# Editing a minibinder against the bacterial protein YedF

The starting design was a 65-residue minibinder that rested a loop and its second helix against YedF, a sulfurtransferase-like selenium metabolism protein from bacteria.

Target sequence: MMPDTDTVLLFTHNGLGHGEQALQHKLAGTYLKLLDEHNLLPGAICFYTEGVYLAVEGSPVIETLQSLERKGVPLILCSTCLNYYNIMDKVKVGIVGGMGDILEAQQRAAKVISL

Starting binder: SLYINMGNPDKSLERHKELREKDPEFFKEYAPIIAWFLKKMLERGKFKRGDEYAKELLKEVEALQ

A model of the two together, with the target as the first chain:
Amino acid sequence: MMPDTDTVLLFTHNGLGHGEQALQHKLAGTYLKLLDEHNLLPGAICFYTEGVYLAVEGSPVIETLQSLERKGVPLILCSTCLNYYNIMDKVKVGIVGGMGDILEAQQRAAKVISL
Amino acid sequence: SLYINMGNPDKSLERHKELREKDPEFFKEYAPIIAWFLKKMLERGKFKRGDEYAKELLKEVEALQ
Repeated sequence: MMPDTDTVLLFTHNGLGHGEQALQHKLAGTYLKLLDEHNLLPGAICFYTEGVYLAVEGSPVIETLQSLERKGVPLILCSTCLNYYNIMDKVKVGIVGGMGDILEAQQRAAKVISL
Repeated sequence: SLYINMGNPDKSLERHKELREKDPEFFKEYAPIIAWFLKKMLERGKFKRGDEYAKELLKEVEALQ
């Protein structure tokens, strides 16, 4: 059985799944809090397109993401996306990386879960 | 706040050095992710100027864990 550290999570939306923003945020918060509280630490969490908004000012999940990061979970934010949305200076948590870094994380993973 | 940019590893290293001096408790709290970053960049040969310091810092950071 592969350990959870071989799993990479991917956020492509400002929340979990699709639907109303408030519900997407609530579900992202619950999901991430469960990972954190039970120490189900993925090998990485990647963020691109609108997923990068989860790591910037105003996101409801900043504290939980910071807790995961302190536990050694790399939170890889797409620099192209941050620049496109002009929110680089609003980043509160995570590592600024390129698509090459995200691709490498995904290629090394045993399992990738797109949330 | 912690600054890590994989596209500018030498700048990130300088910021980690500054953080270590200015706020050692915060630096210690984030030791695991700093270690991850240093290992990743050393493995890829990405440091232009700071390779030797990065190796020394990694040893210190790993001891904090």

In the binder's loop, Ile4 and Met6 made backbone hydrogen bonds with Val96 in a target strand. From helix 2, Ile33 and Trp36 covered a nonpolar patch formed by the target's Pro74 and Ile95. On one side of them, Glu29 and Tyr30 met target Arg70, and on the other, Arg44 formed salt bridges with target Asp101 and Glu104.

All structures and binding changes here were computed, not measured, and reflect how a structure prediction model judged each mutant's interface. Each mutant was compared with the parent sequence, meaning the best design up to that point.

## I33L

I33L was a poorer predicted binder than the starting design and was dropped. Leucine touched the same target residues as isoleucine (Glu69, Pro74 and Ile95), but binder Tyr30 lost its hydrogen bond to target Arg70. The two side chains differ in where they branch, so shape may have affected how the helix settled.

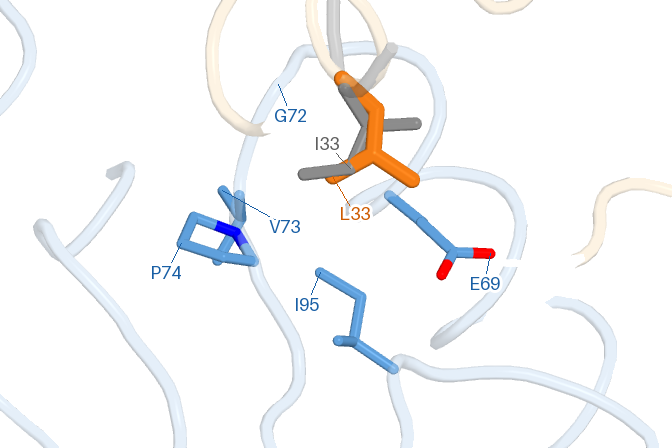
I33L is shown with the old side chain in gray, the new one in orange, and target residues including Glu69, Pro74 and Ile95 in blue. These views use one predicted model apiece and draw its polar contacts as dashes; only those that persist from model to model count as bonds in the text.

## I4M

I4M gave a predicted gain and became the parent sequence. Methionine kept this loop position's contact with target Ile95 and its backbone hydrogen bond to Val96, while binder Phe37 now also lay against Ile95. The flexible, unbranched side chain may have let the loop and helix close more snugly around that residue.

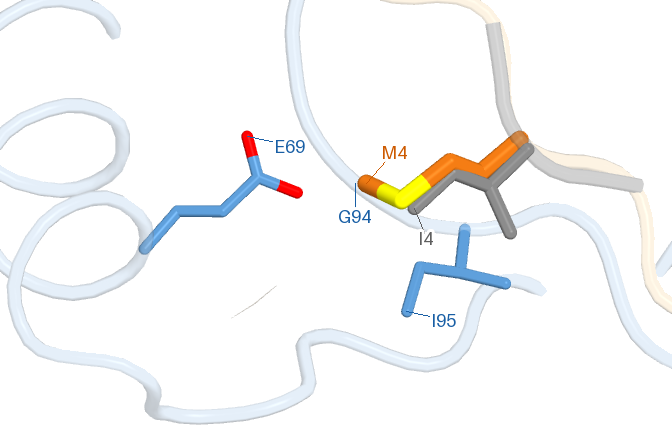
I4M is shown with target Glu69, Gly94 and Ile95.

## W36Y

W36Y left predicted binding about the same, so Trp36 stayed. Tyrosine rested on the target's Pro74 and Ile95 as tryptophan had, suggesting that a smaller aromatic ring could cover this patch adequately.

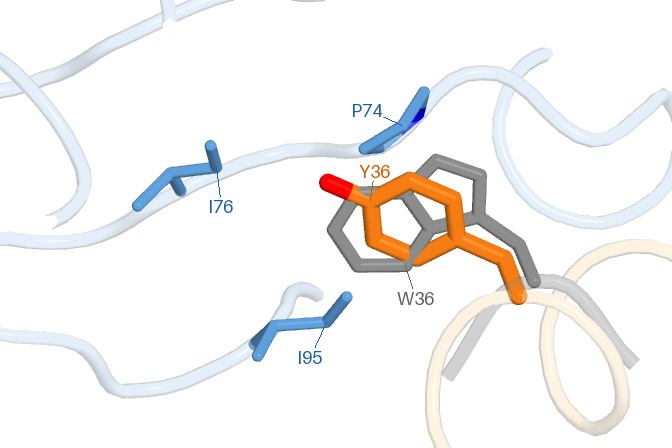
W36Y appears beside target Pro74, Ile76 and Ile95.

## N5D/I33N/K40H

The N5D/I33N/K40H mutant was far less likely to bind, by the model, and was discarded. In the parent sequence, Asn5 touched target Val96, Ile33 sat among target Glu69, Gly72, Pro74 and Ile95, and Lys40 only grazed target Glu104. The mutant could not be placed reliably. A polar amide on the nonpolar patch was a plausible cause, but the three edits were not separated.

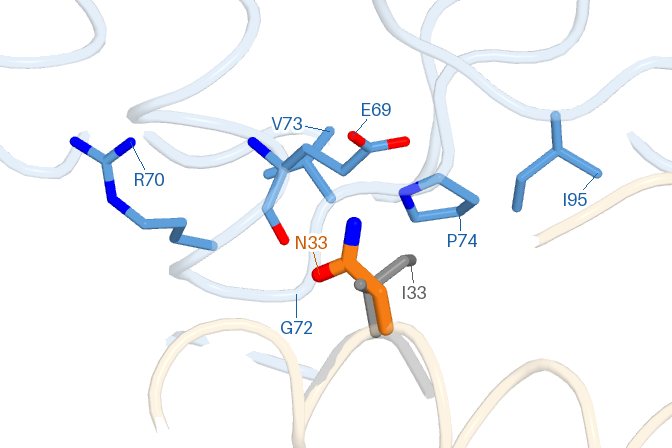
I33N is overlaid on the earlier design's pose, near target Glu69, Pro74 and Ile95.

## Y30H

With Y30H there was no clear predicted gain or loss, and Tyr30 was retained. Histidine still leaned on target Arg70 but lacked tyrosine's hydrogen bond to it. That bond therefore seemed dispensable, which also made its loss a doubtful explanation for I33L.

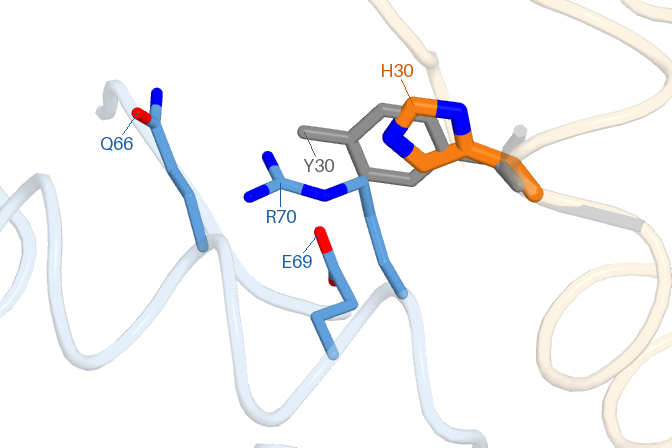
Y30H is drawn with target Gln66, Glu69 and Arg70.

## F37W

F37W caused a large predicted loss and was not kept. Phenylalanine in helix 2 had packed against target Ile95, whereas tryptophan hardly reached it. The larger ring system probably could not fit the same space, so extra nonpolar surface yielded less contact.

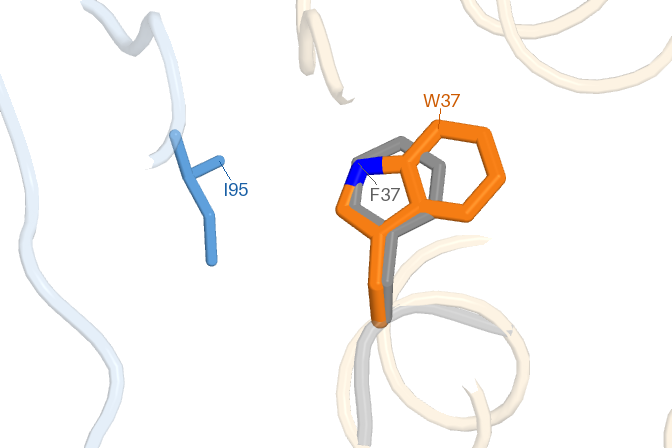
F37W is shown next to target Ile95.

## I33R

I33R made a far poorer predicted binder, leaving the parent sequence unchanged. Isoleucine had nestled against the target's Glu69, Gly72, Pro74 and Ile95, but with arginine the model found no dependable arrangement. Although Glu69 offered an opposite charge, burying a long, charged side chain against proline and isoleucine was probably too costly.

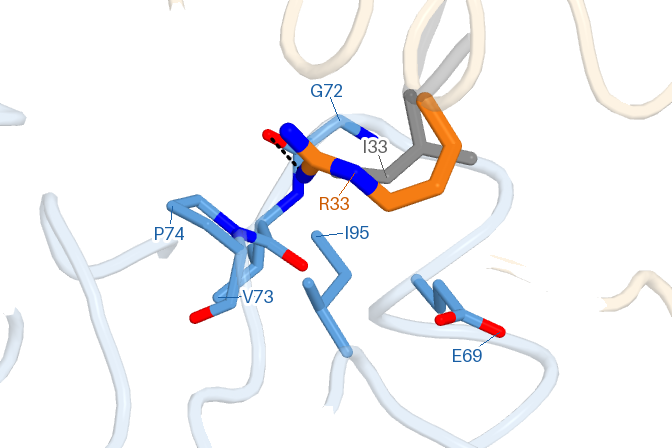
I33R appears among target Glu69, Gly72, Pro74 and Ile95.

## I33T

I33T brought a large predicted loss and was set aside. Threonine touched target Glu69 and hydrogen-bonded to its backbone, but gave up isoleucine's contacts with Gly72, Pro74 and Ile95. Elsewhere, binder Tyr30 gained contact with target Glu69 and lost its hydrogen bond to Arg70, and binder Trp36 reached target Ile76. Threonine branches like isoleucine but is smaller and polar, and its hydrogen bond apparently could not replace the nonpolar packing.

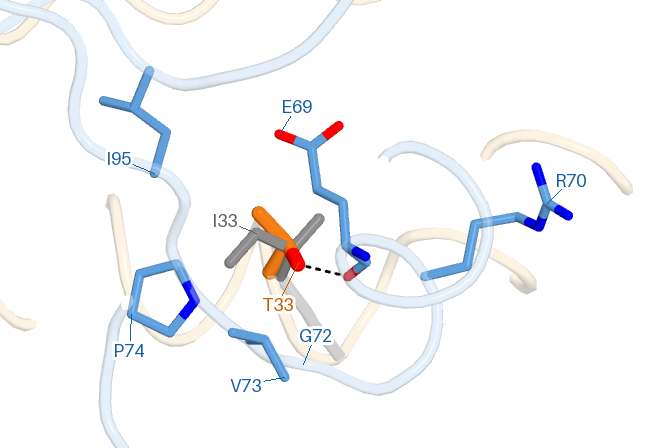
I33T is shown with target Glu69, Arg70, Pro74 and Ile95.

## I33W

By the model, I33W was much less likely to bind, and Ile33 stayed. Isoleucine's fit against target Pro74 and Ile95 gave way to an uncertain placement of the binder. Tryptophan is largely nonpolar, so this suggested a size limit at the site.

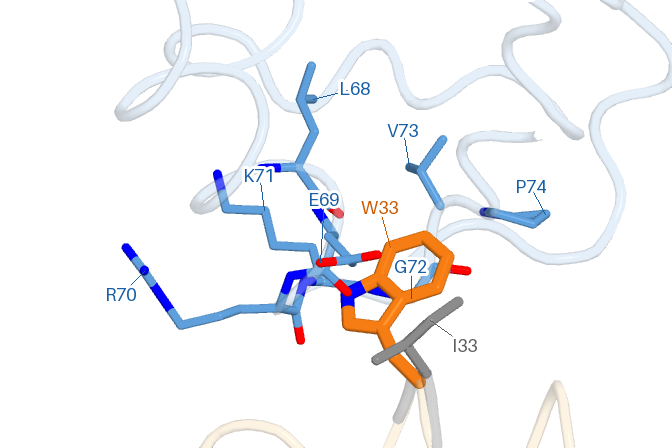
I33W is laid onto the earlier design's pose, beside target Glu69, Arg70, Gly72 and Pro74.

## P32L

P32L was a much poorer predicted binder and was dropped. Proline only brushed the target's Arg70, Lys71 and Gly72, yet the leucine mutant had no reliable bound position. Those light contacts did not explain the result. Proline may have shaped helix 2, or leucine may have been too bulky so near the target.

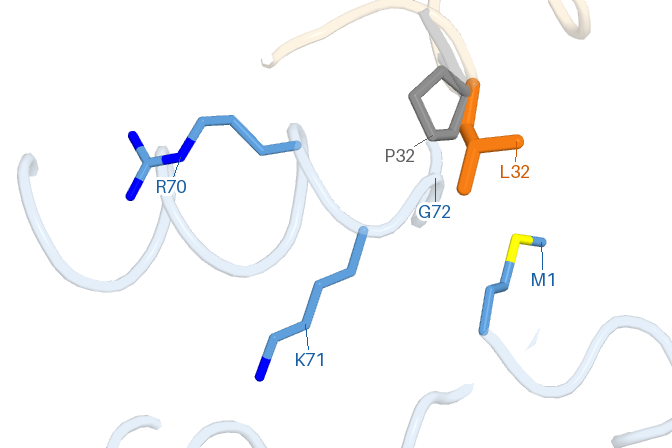
P32L is overlaid on the earlier design's pose, near target Arg70, Lys71 and Gly72.

## E29Q

E29Q produced a better predicted binder and joined I4M in the parent sequence. Glutamate in helix 2 had rested against target Arg70, while the similarly sized but neutral glutamine scarcely touched it. The contacts offered no clear reason for the improvement.

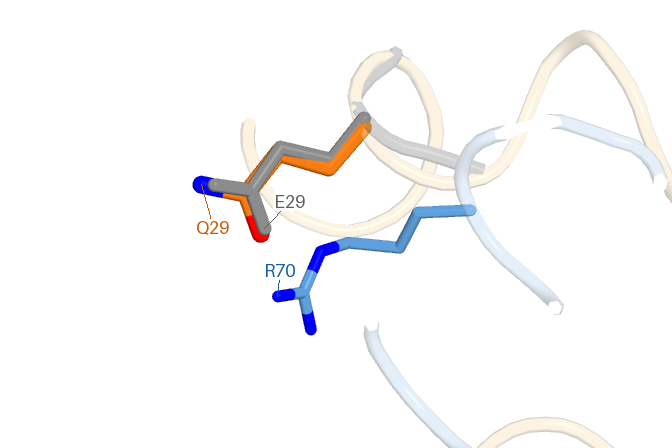
E29Q is drawn beside target Arg70.

## N5E/M6Q/Y30T

N5E/M6Q/Y30T led to a large predicted loss and was discarded. Before the edits, Asn5 touched target Val96, Met6 lay across target Ile95, Gly97 and Asp101, and Tyr30 hydrogen-bonded to target Arg70. Afterward, the model could not settle on a complex. Making position 6 polar may have weakened the loop's packing, though no edit could be blamed individually.

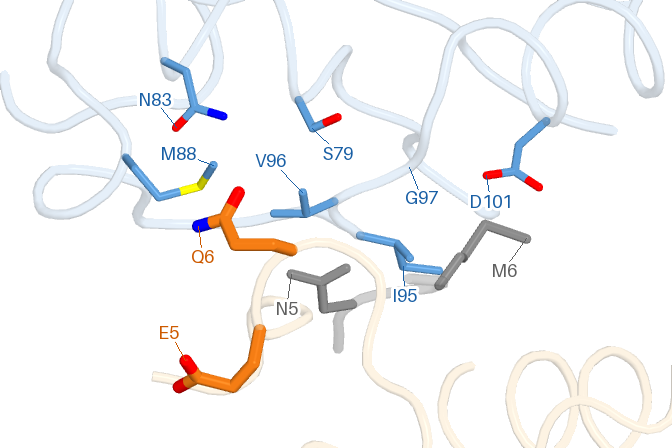
M6Q and N5E are laid onto the earlier design's pose, with target Ile95, Val96, Gly97 and Asp101.

## G7E

The G7E mutant was about as likely to bind as the parent sequence, by the model, and did not replace it. Glycine in the loop had barely reached target Val96, whereas glutamate made a hydrogen bond to target Ser79. Such a bond competes with water, which may be why it added little.

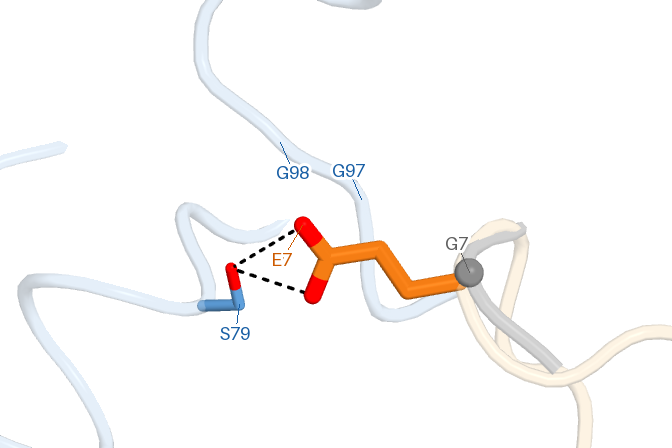
G7E appears with target Ser79, Gly97 and Gly98.

## M4S/P32N/W36Y

M4S/P32N/W36Y was a far poorer predicted binder and was not carried forward. Met4 and Trp36 had both packed against target Ile95, with Pro32 at the interface's edge, but the mutant gave no trustworthy pose. Since W36Y alone had been tolerated in an earlier parent sequence, suspicion fell on the small polar serine, the loss of proline, or the combination.

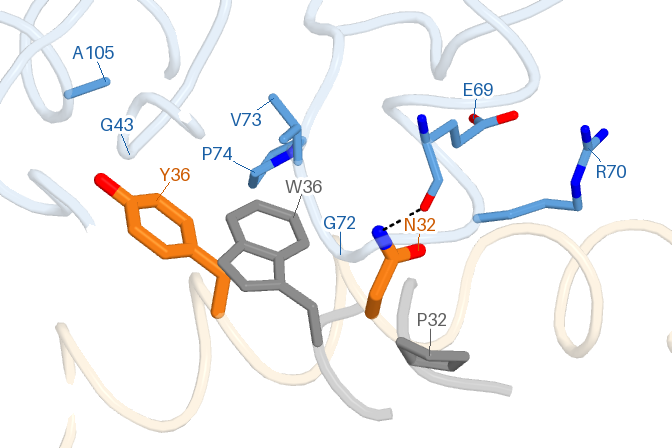
W36Y and P32N are shown with target Glu69, Arg70, Gly72 and Pro74.

## G7E/H16F/Q29E

G7E/H16F/Q29E delivered a predicted gain and became the parent sequence. In place of glycine's faint contact, Glu7 hydrogen-bonded to target Ser79 and lay against Gly97. The restored Glu29 formed a salt bridge with target Arg70, which glutamine had only skimmed, and binder Lys40 gained one with target Glu104. Position 16, in helix 1, had no steady target contact as either histidine or phenylalanine.

No single edit could take the credit. G7E alone had been neutral, and glutamine had previously outperformed glutamate at position 29. Phe16 may have acted through the binder's own fold, or the edits may have helped only together.

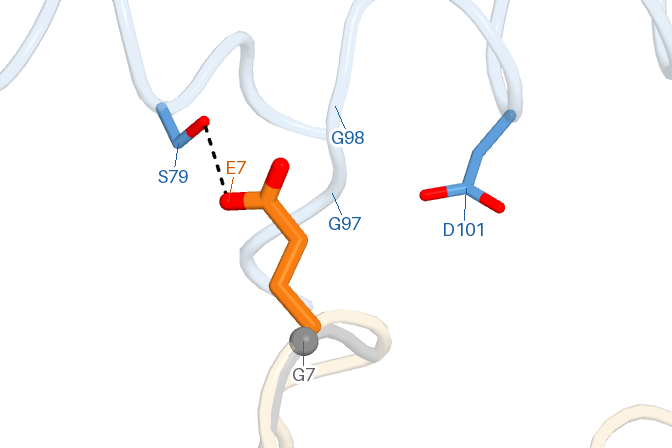
G7E is drawn with target Ser79, Gly97, Gly98 and Asp101.

## W36I

W36I resulted in a large predicted loss, so Trp36 remained. Tryptophan had spanned the target's Pro74 and Ile95, and with isoleucine the binder's position became uncertain. Taken with the tolerance for tyrosine, this suggested a need for a broad aromatic face, which often packs well against proline.

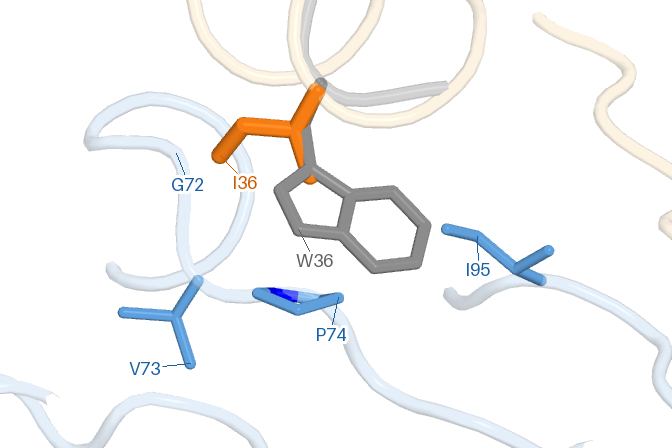
W36I is overlaid on the earlier design's pose, near target Gly72, Val73, Pro74 and Ile95.

## E7S/I33N/R44E

The model rated E7S/I33N/R44E far less likely to bind, and the parent sequence stood. Glu7 had bonded to target Ser79, Ile33 had covered the nonpolar patch, and Arg44 by then only grazed target Glu104. No convincing complex emerged for the mutant. Losing Ile33 was a likely contributor, given the single edits there, and Glu44 may have been repelled by Glu104, but neither effect was isolated.

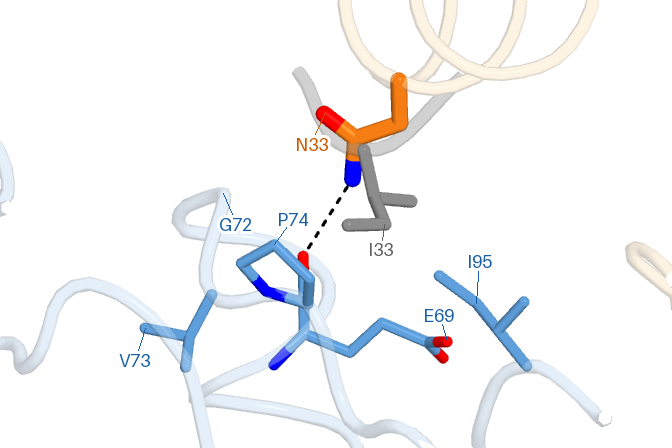
I33N appears among target Glu69, Gly72, Pro74 and Ile95.

## The final design and what YedF wants

The best design overall was I4M/G7E/H16F, a far better predicted binder than the start, with a confidently modelled interface.

Final binder: SLYMNMENPDKSLERFKELREKDPEFFKEYAPIIAWFLKKMLERGKFKRGDEYAKELLKEVEALQ

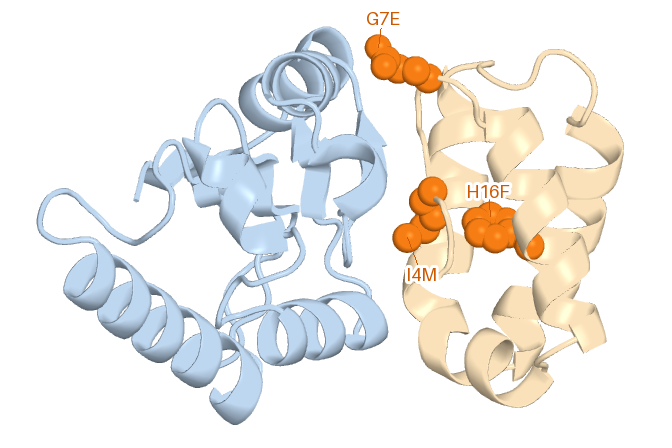
The final complex is shown with the target in pale blue, the binder in pale orange, and side chains that differ from the start as orange spheres.

The predictions favored close nonpolar packing around the target's Pro74 and Ile95. Binder position 33 was best served by isoleucine, with leucine poorer and threonine, arginine and tryptophan far poorer. Position 36 suited an aromatic ring, either tryptophan or tyrosine, and position 37 suited phenylalanine. In the loop, Met4 and Met6 added packing on target Ile95 while their backbones paired with Val96.

Around that core, the favored design had complementary polar contacts: binder Glu7 with target Ser79, Glu29 and Tyr30 with target Arg70, Lys40 with target Glu104, Glu43 with target Arg108, and Lys46 with target Asp101. Adding or removing one hydrogen bond made little predicted difference, and the preference at position 29 may have depended on the other edits. The predictions argued most strongly against making position 33 polar or bulky, enlarging Phe37 to tryptophan, giving up the ring at position 36, or replacing Pro32 with leucine.